Side-chain replacements in a minibinder against a Micromonospora SCP-2 protein

A proline flanked by charged residues, in a loop near the C-terminus, marked the binding site on the target, an SCP-2 sterol transfer family protein from Micromonospora. Nearby helices offered both nonpolar and charged side chains to a three-helix binder of 63 residues. All structures, and all gains, losses and neutral effects, were computed rather than measured.

Target sequence: MADPIAEFFTALTLRHDTAVRKITGTIRCDLVADGRIEYWFVDIKDGDMDVSREKRDADCLIRADKTLFRRFVTGEGNAMVAWLGYRIYIAGRTDLFRAFERLFPGPVGARDPRNLAGGPGSLAR

Starting binder: SEEEDEEEEYFRSLKIIFREFAREAKKKGLKPREILFEVRRKLYEEYGVTLSDFYYLLNYMSQ

In silico complex, binder last:
């Protein structure tokens, strides 16, 4: 039984993402489901991430429906529409939110814009 | 710094892509508001551009 939200957060402790390489701060995600709140706490120190289930004050608070958050962590489009509809609450350091948003998987086949012509496969051309 | 250079290259590249997507949408006859939505959709679908980065890009381009 796969829990993609738990897989996402667990995987953060094993990743060295460039998106957060120079970021230090804390994020708490409040995931709302069935009248309950699930807490995920992320501590970032120069890109090294540590994750816990503690309810602690954080530099950036992200609150969203759990179903909506599942779509974020699976790369299933329309996350942008949900944000435009104000279905996500964000408070605190916006630089942390921007960095965190980059940790979600992109759509299948998404490319790095810095590699406009070919990315890693340019040698094959 | 190296991180600042990478970030600048990211948005510089997106600026080029934004303009190309906007040009394409205009050729299809989309109205200005429709152009913005279409470009946002394509930037996400093809390059995974987050909503926060999209708004940052709009500000970057207005400079």
């Amino acid at each position: 039984m796969a829990d993609p939200i738990a897989e996402f957060f667990t995987a953060l402790t094993l990743r060295h993402d460039t998106a957060v390489r120079k970021i230090t701060g804390t994020i708490r995600c409040d995931l709302v489901a069935d009248g309950r709140i699930e807490y995920w706490f992320v501590d970032i120190k120069d890109g090294d991430m540590d994750v816990s289930r503690e309810k602690r004050d954080a530099d950036c608070l992200i609150r969203a429906d759990k179903t909506l958050f599942r779509r974020f962590v699976t790369g299933e489009g329309n996350a942008m529409v949900a944000w435009l509809g104000y279905r996500i609450y964000i408070a605190g350091r916006t630089d942390l939110f921007r960095a965190f948003e980059r940790l979600f998987p992109g759509p299948v086949g998404a490319r790095d814009p810095r590699n406009l012509a070919g990315g890693p496969g340019s040698l094959a051309r | 710094s190296e991180e600042e250079d990478e970030e600048e290259e990211y948005f510089r590249s997106l600026k080029i892509i934004f303009r190309e997507f906007a040009r394409e949408a205009k050729k299809k006859g989309l109205k200005p508001r429709e152009i913005l939505f279409e470009v946002r959709r394509k930037l996400y679908e093809e390059y995974g551009v987050t909503l926060s980065d999209f708004y940052y890009l709009l500000n970057y381009m207005s400079q």

Each binder mutant was made from and compared with the reference, the best design up to that point.

The first mutant combined Tyr44→Ile and Glu46→Asp in helix 2. Tyr44 lay against target Gly77 and Pro107, and Glu46 shared a backbone hydrogen bond with target Arg111. Predicted affinity was far lower. No reliable complex emerged, and the two effects could not be separated.

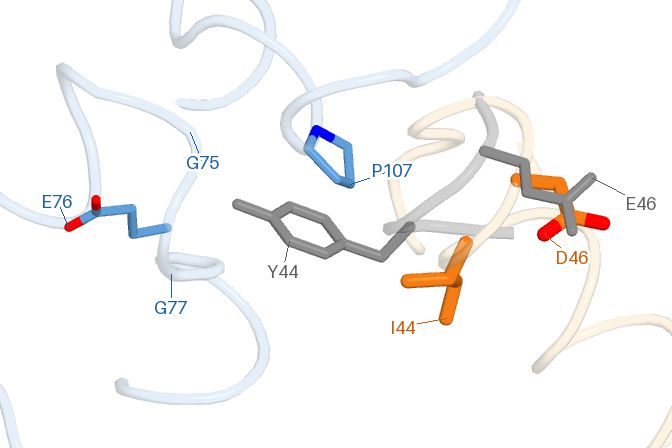
Tyr44→Ile and Glu46→Asp near target Gly77 and Pro107, with old side chains gray, new ones orange and target residues blue. Dashes in these pictures mark polar contacts in a single prediction; some don't hold up in repeat predictions, and the text doesn't count them.

Arg40→Gln and Tyr47→Phe also altered helix 2, where Arg40 touched target Met80 and Tyr47 rested on target Arg111 and Pro113. The pair was predicted to be beneficial and entered the reference. Both positions kept their contacts, while Gln40 added a hydrogen bond to target Asn78 and Phe47 reached target Leu116. Either the neutral amide or the less polar ring could have been responsible.

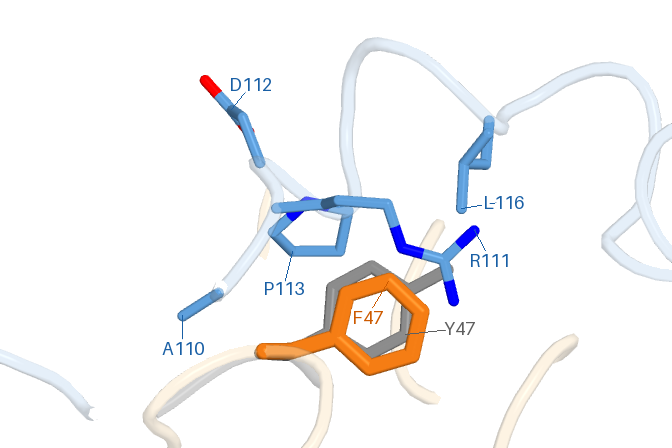
Tyr47→Phe beside target Arg111, Pro113 and Leu116.

Tyr44→Ile was then made alone. The tyrosine hydrogen-bonded to the target backbone at Gly75 and Gly77 and lay against Gly77, Asn78 and Pro107. A large predicted loss followed. The binder could not be placed with confidence, perhaps because short, branched isoleucine has neither the reach nor a hydrogen-bond donor for this loop.

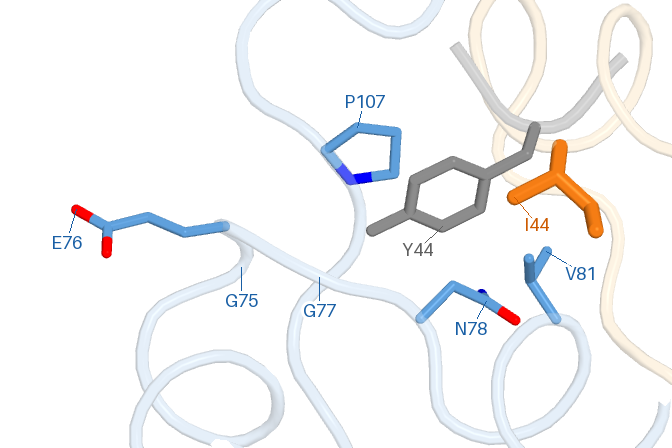
Tyr44→Ile beside target Gly75, Gly77, Asn78 and Pro107.

Ser13→Ala, Gln40→Arg and Asn59→Ala came together. Ser13 in helix 1 touched target Pro113 and Arg114, Gln40 engaged target Asn78 and Met80, and Asn59 in helix 3 had no consistent partner. The set was expected to reduce affinity greatly. Its binding mode was uncertain, and removal of the Gln40 amide was only one possible cause.

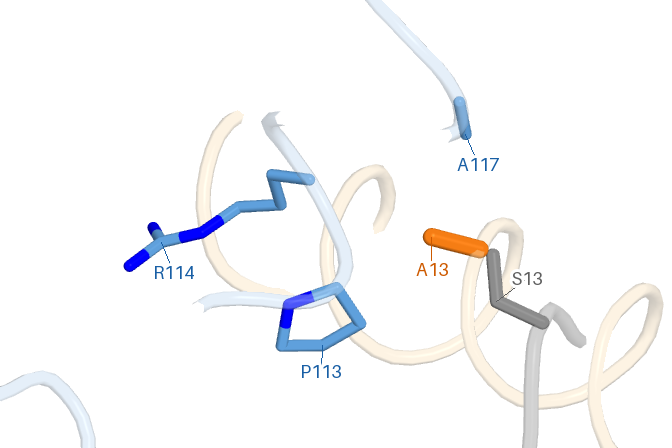
Ser13→Ala near target Pro113, Arg114 and Ala117.

Glu6→Asp changed a helix 1 residue that grazed target Arg114, while Phe47→Leu removed the ring lying on target Arg111, Pro113 and Leu116. Predicted affinity was lower. Asp6 remained peripheral and Leu47 no longer met Leu116, which suggested, without isolating the effect, that leucine covered the loop less well.

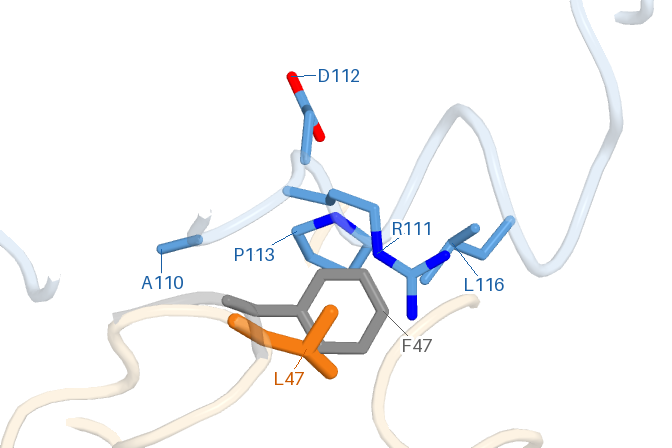
Phe47→Leu beside target Arg111, Pro113 and Leu116.

Tyr10→Met replaced a helix 1 ring seated against target Pro113 and Arg114. It was predicted to be strongly deleterious. No dependable structure resulted, but a flexible chain probably substituted poorly for a flat aromatic face against proline and arginine.

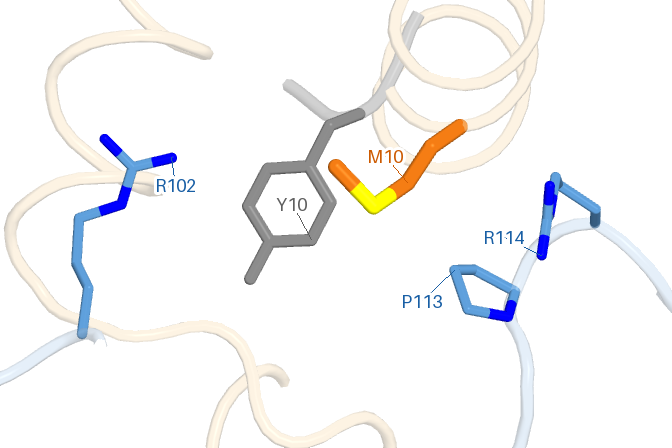
Tyr10→Met near target Arg102, Pro113 and Arg114.

Thr50→Trp and Asp53→Trp lay around the start of helix 3. Thr50, in the preceding loop, contacted target Glu101 and Arg102, and Asp53 formed salt bridges with target Arg98 and Arg102. The predicted loss was large. The complex was left undefined, plausibly through crowding, loss of the negative charge, or both.

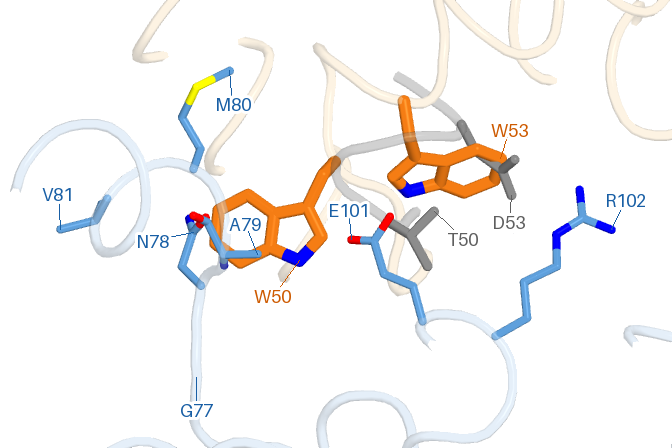
Thr50→Trp and Asp53→Trp, laid onto the earlier design's pose, near target Met80, Glu101 and Arg102.

Gly48→Phe changed the same binder loop where it brushed target Pro107 and Ala110. Predicted affinity fell sharply. With no trustworthy placement to inspect, the likely explanations were lack of room for a ring or a turn that depended on glycine's backbone freedom.

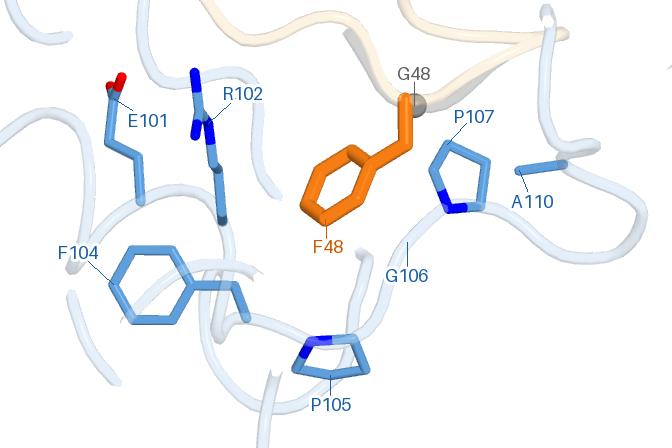
Gly48→Phe near target Arg102, Pro107 and Ala110.

Phe11→His affected a helix 1 residue in only marginal contact with target Arg98 and Arg102. The replacement was expected to reduce affinity severely. No clear binding mode remained, which such light contacts did not explain; the phenylalanine may have supported the binder's own core.

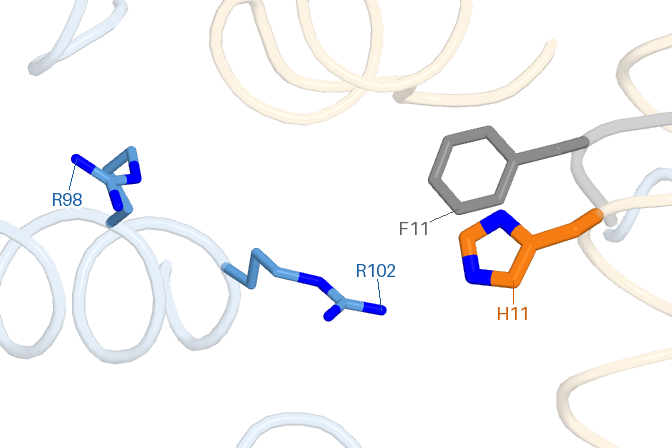
Phe11→His near target Arg98 and Arg102.

Ser13→Pro altered the serine facing target Pro113 and Arg114. Predicted affinity was much lower. The interface could not be modelled reliably, probably because proline, lacking a backbone amide hydrogen, disturbed helix 1.

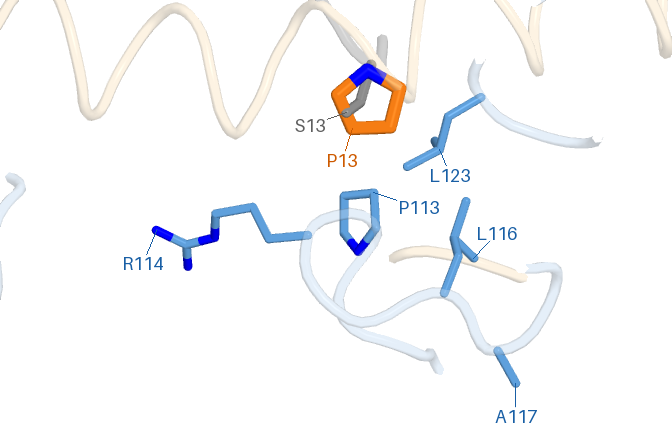
Ser13→Pro near target Pro113, Arg114 and Leu116.

Leu51→Met was made in helix 3, where leucine nestled against target Ala79, Met80 and Trp83 and its backbone hydrogen-bonded to target Glu101. A predicted gain made this mutant the reference. Met51 preserved those interactions and also reached target Phe97, suggesting that a longer, unbranched chain fitted the hydrophobic patch better.

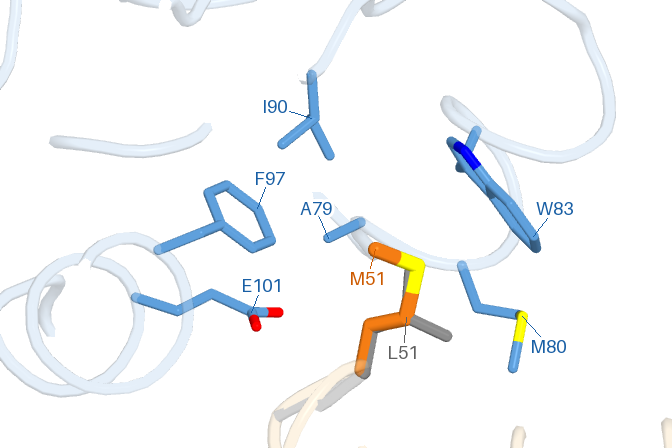
Leu51→Met among target Ala79, Met80, Trp83 and Phe97.

Phe37→Met, Glu46→Asn and Tyr55→Phe spanned helices 2 and 3. Phe37 touched target Leu84, Glu46 held target Arg111 by a salt bridge and a backbone hydrogen bond, and Tyr55 touched target Met80. The combination was expected to enhance affinity and was carried forward. Met37 stayed on Leu84, Asn46 kept only the backbone bond, and Phe55 added target Trp83. Binder Glu20 and Phe21 also gained contact with target Pro120 and Leu123, respectively. Broader nonpolar packing may have helped, although no single replacement could be credited.

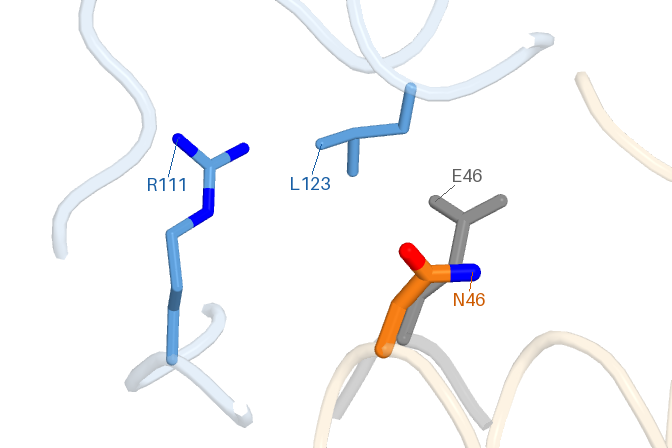
Glu46→Asn near target Arg111 and Leu123.

Glu20→Gly and Asp53→Ile replaced a helix 1 residue resting on target Pro120 and the aspartate paired with target Arg98 and Arg102. The mutant was predicted to be highly deleterious. It gave no convincing complex; glycine may have loosened the helix, and isoleucine could not balance the arginines' charge.

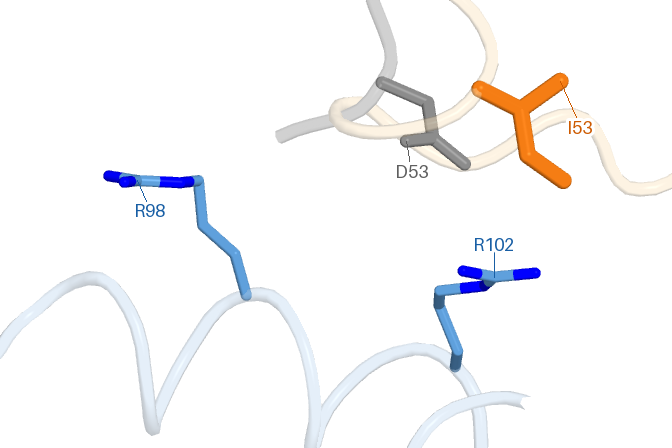
Asp53→Ile beside target Arg98 and Arg102.

Glu3→Asp was paired with Ser52→Met. Glu3 in helix 1 lay against target Arg21 and formed salt bridges with it and Lys22. Ser52 in helix 3 touched target Arg98 and hydrogen-bonded to target Glu101 through both side chain and backbone. Predicted affinity was higher, and this became the reference. Asp3 retained the salt bridges, while Met52 exchanged the side-chain hydrogen bond for contact with target Phe97. That added packing was a plausible cause, although Asp3 may have contributed.

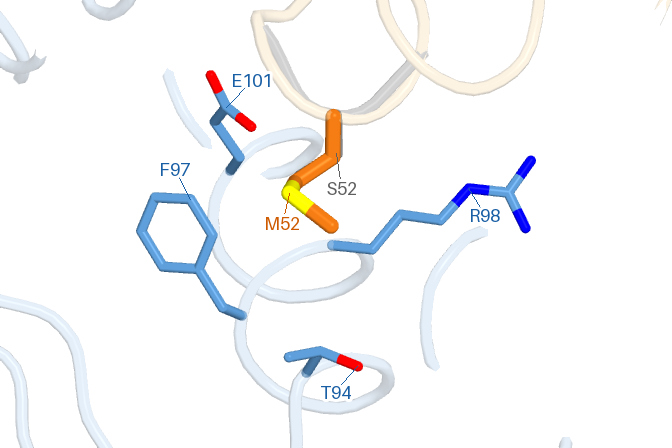
Ser52→Met beside target Phe97, Arg98 and Glu101.

Lys42→Arg and Tyr44→Lys changed a helix 2 lysine with no stable target contact and the tyrosine bonded to target Gly75 and Gly77. The pair was predicted to be neutral and was not retained. Lys44 kept the Gly77 hydrogen bond and contact with target Pro107. Arg42 bonded to the target backbone at Leu123 and Arg125, residues that binder Asn46 now also engaged. Lysine, a long hydrogen-bond donor, may have partly replaced tyrosine, with the new contacts making up the difference.

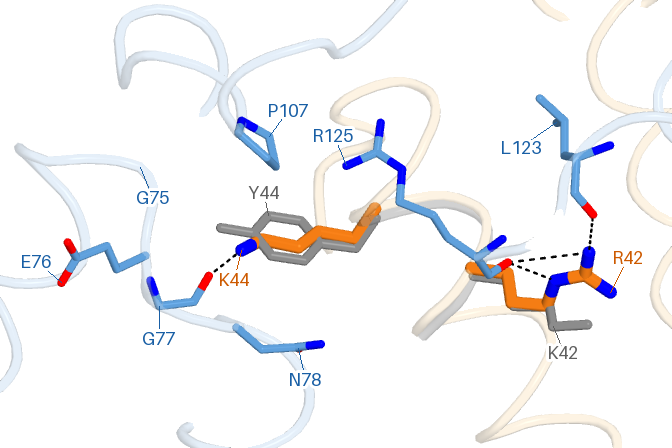
Tyr44→Lys and Lys42→Arg with target Gly77, Pro107, Leu123 and Arg125.

Gln40→Arg and Asn46→Asp put charges at the position engaging target Asn78 and Met80 and at the one bonded to the backbone of target Arg111. The result was a large predicted loss. Arg40 stayed on Met80 but lost the Asn78 bond, whereas Asp46 kept its backbone bond. Helix 1 contacts shifted as well: Ser13 left target Arg114, Phe21 left target Leu123, and Glu20 moved from target Pro120 to Leu123. Both mutants restoring Arg40 thus fared poorly, hinting at a preference for glutamine, though neither isolated it.

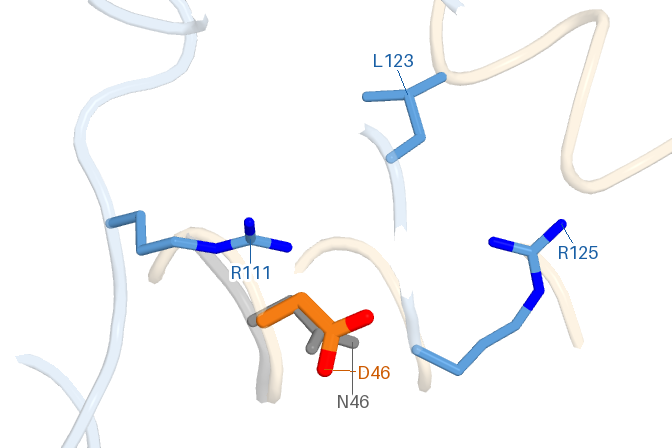
Asn46→Asp near target Arg111, Leu123 and Arg125.

Ser13→Ala, Phe21→Tyr and Glu24→Gln ran along helix 1. Ser13 contacted target Pro113 and Arg114, Phe21 met target Leu123, and Glu24 skimmed target Ala124. Predicted affinity was essentially unchanged, and the reference stood. Ala13 and Tyr21 kept their partners, Gln24 bonded to the Leu123 backbone, and binder Glu20 also reached Leu123. The serine hydroxyl therefore seemed dispensable, and the extra contacts brought no evident net benefit.

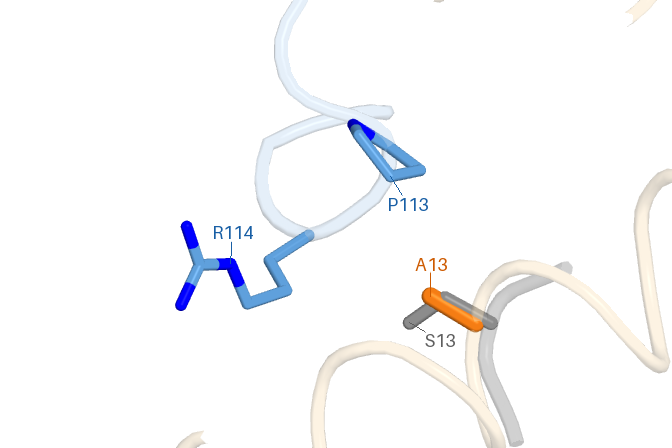
Ser13→Ala beside target Pro113 and Arg114.

The best design carried Glu3→Asp, Phe37→Met, Arg40→Gln, Glu46→Asn, Tyr47→Phe, Leu51→Met, Ser52→Met and Tyr55→Phe. Its interface was modelled confidently, and its predicted affinity was far higher than that of the starting binder.

Final binder: SEDEDEEEEYFRSLKIIFREFAREAKKKGLKPREILMEVQRKLYENFGVTMMDFFYLLNYMSQ

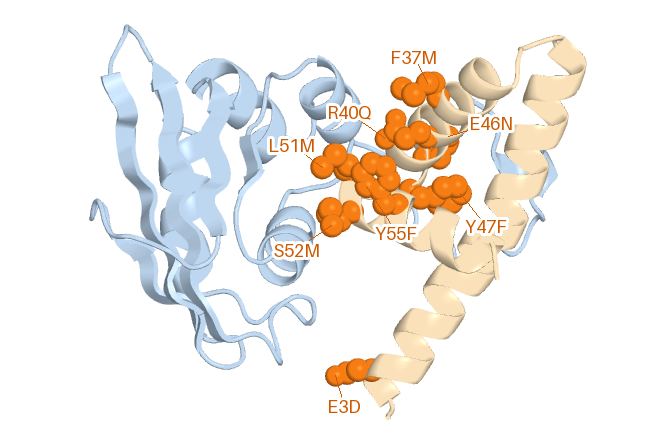
The final complex, with the target pale blue, the binder pale orange and side chains that differ from the start as orange spheres.

Overall, the predictions favored aromatic rings at binder positions 10 and 47 around target Pro113, with a small, helix-compatible residue at 13. On the hydrophobic surface of target Met80, Trp83, Leu84 and Phe97, they favored binder Met51, the only gain shown in isolation, along with Met37, Met52 and Phe55, which arrived in combinations. The preferred polar arrangement placed binder Gln40 at target Asn78, a long hydrogen-bond donor such as binder Tyr44 at target Gly77, and the binder backbone against target Glu101 and Arg111. Acids at binder positions 7 and 53 matched target Arg98 and Arg102, and another at 3 matched target Arg21 and Lys22. In the binder, the predictions argued against methionine at 10, histidine at 11, proline at 13, isoleucine at 44 and phenylalanine in place of Gly48. On the weaker evidence of combined replacements, they also disfavored arginine at 40, aspartate at 46, leucine at 47 and hydrophobic residues at 53.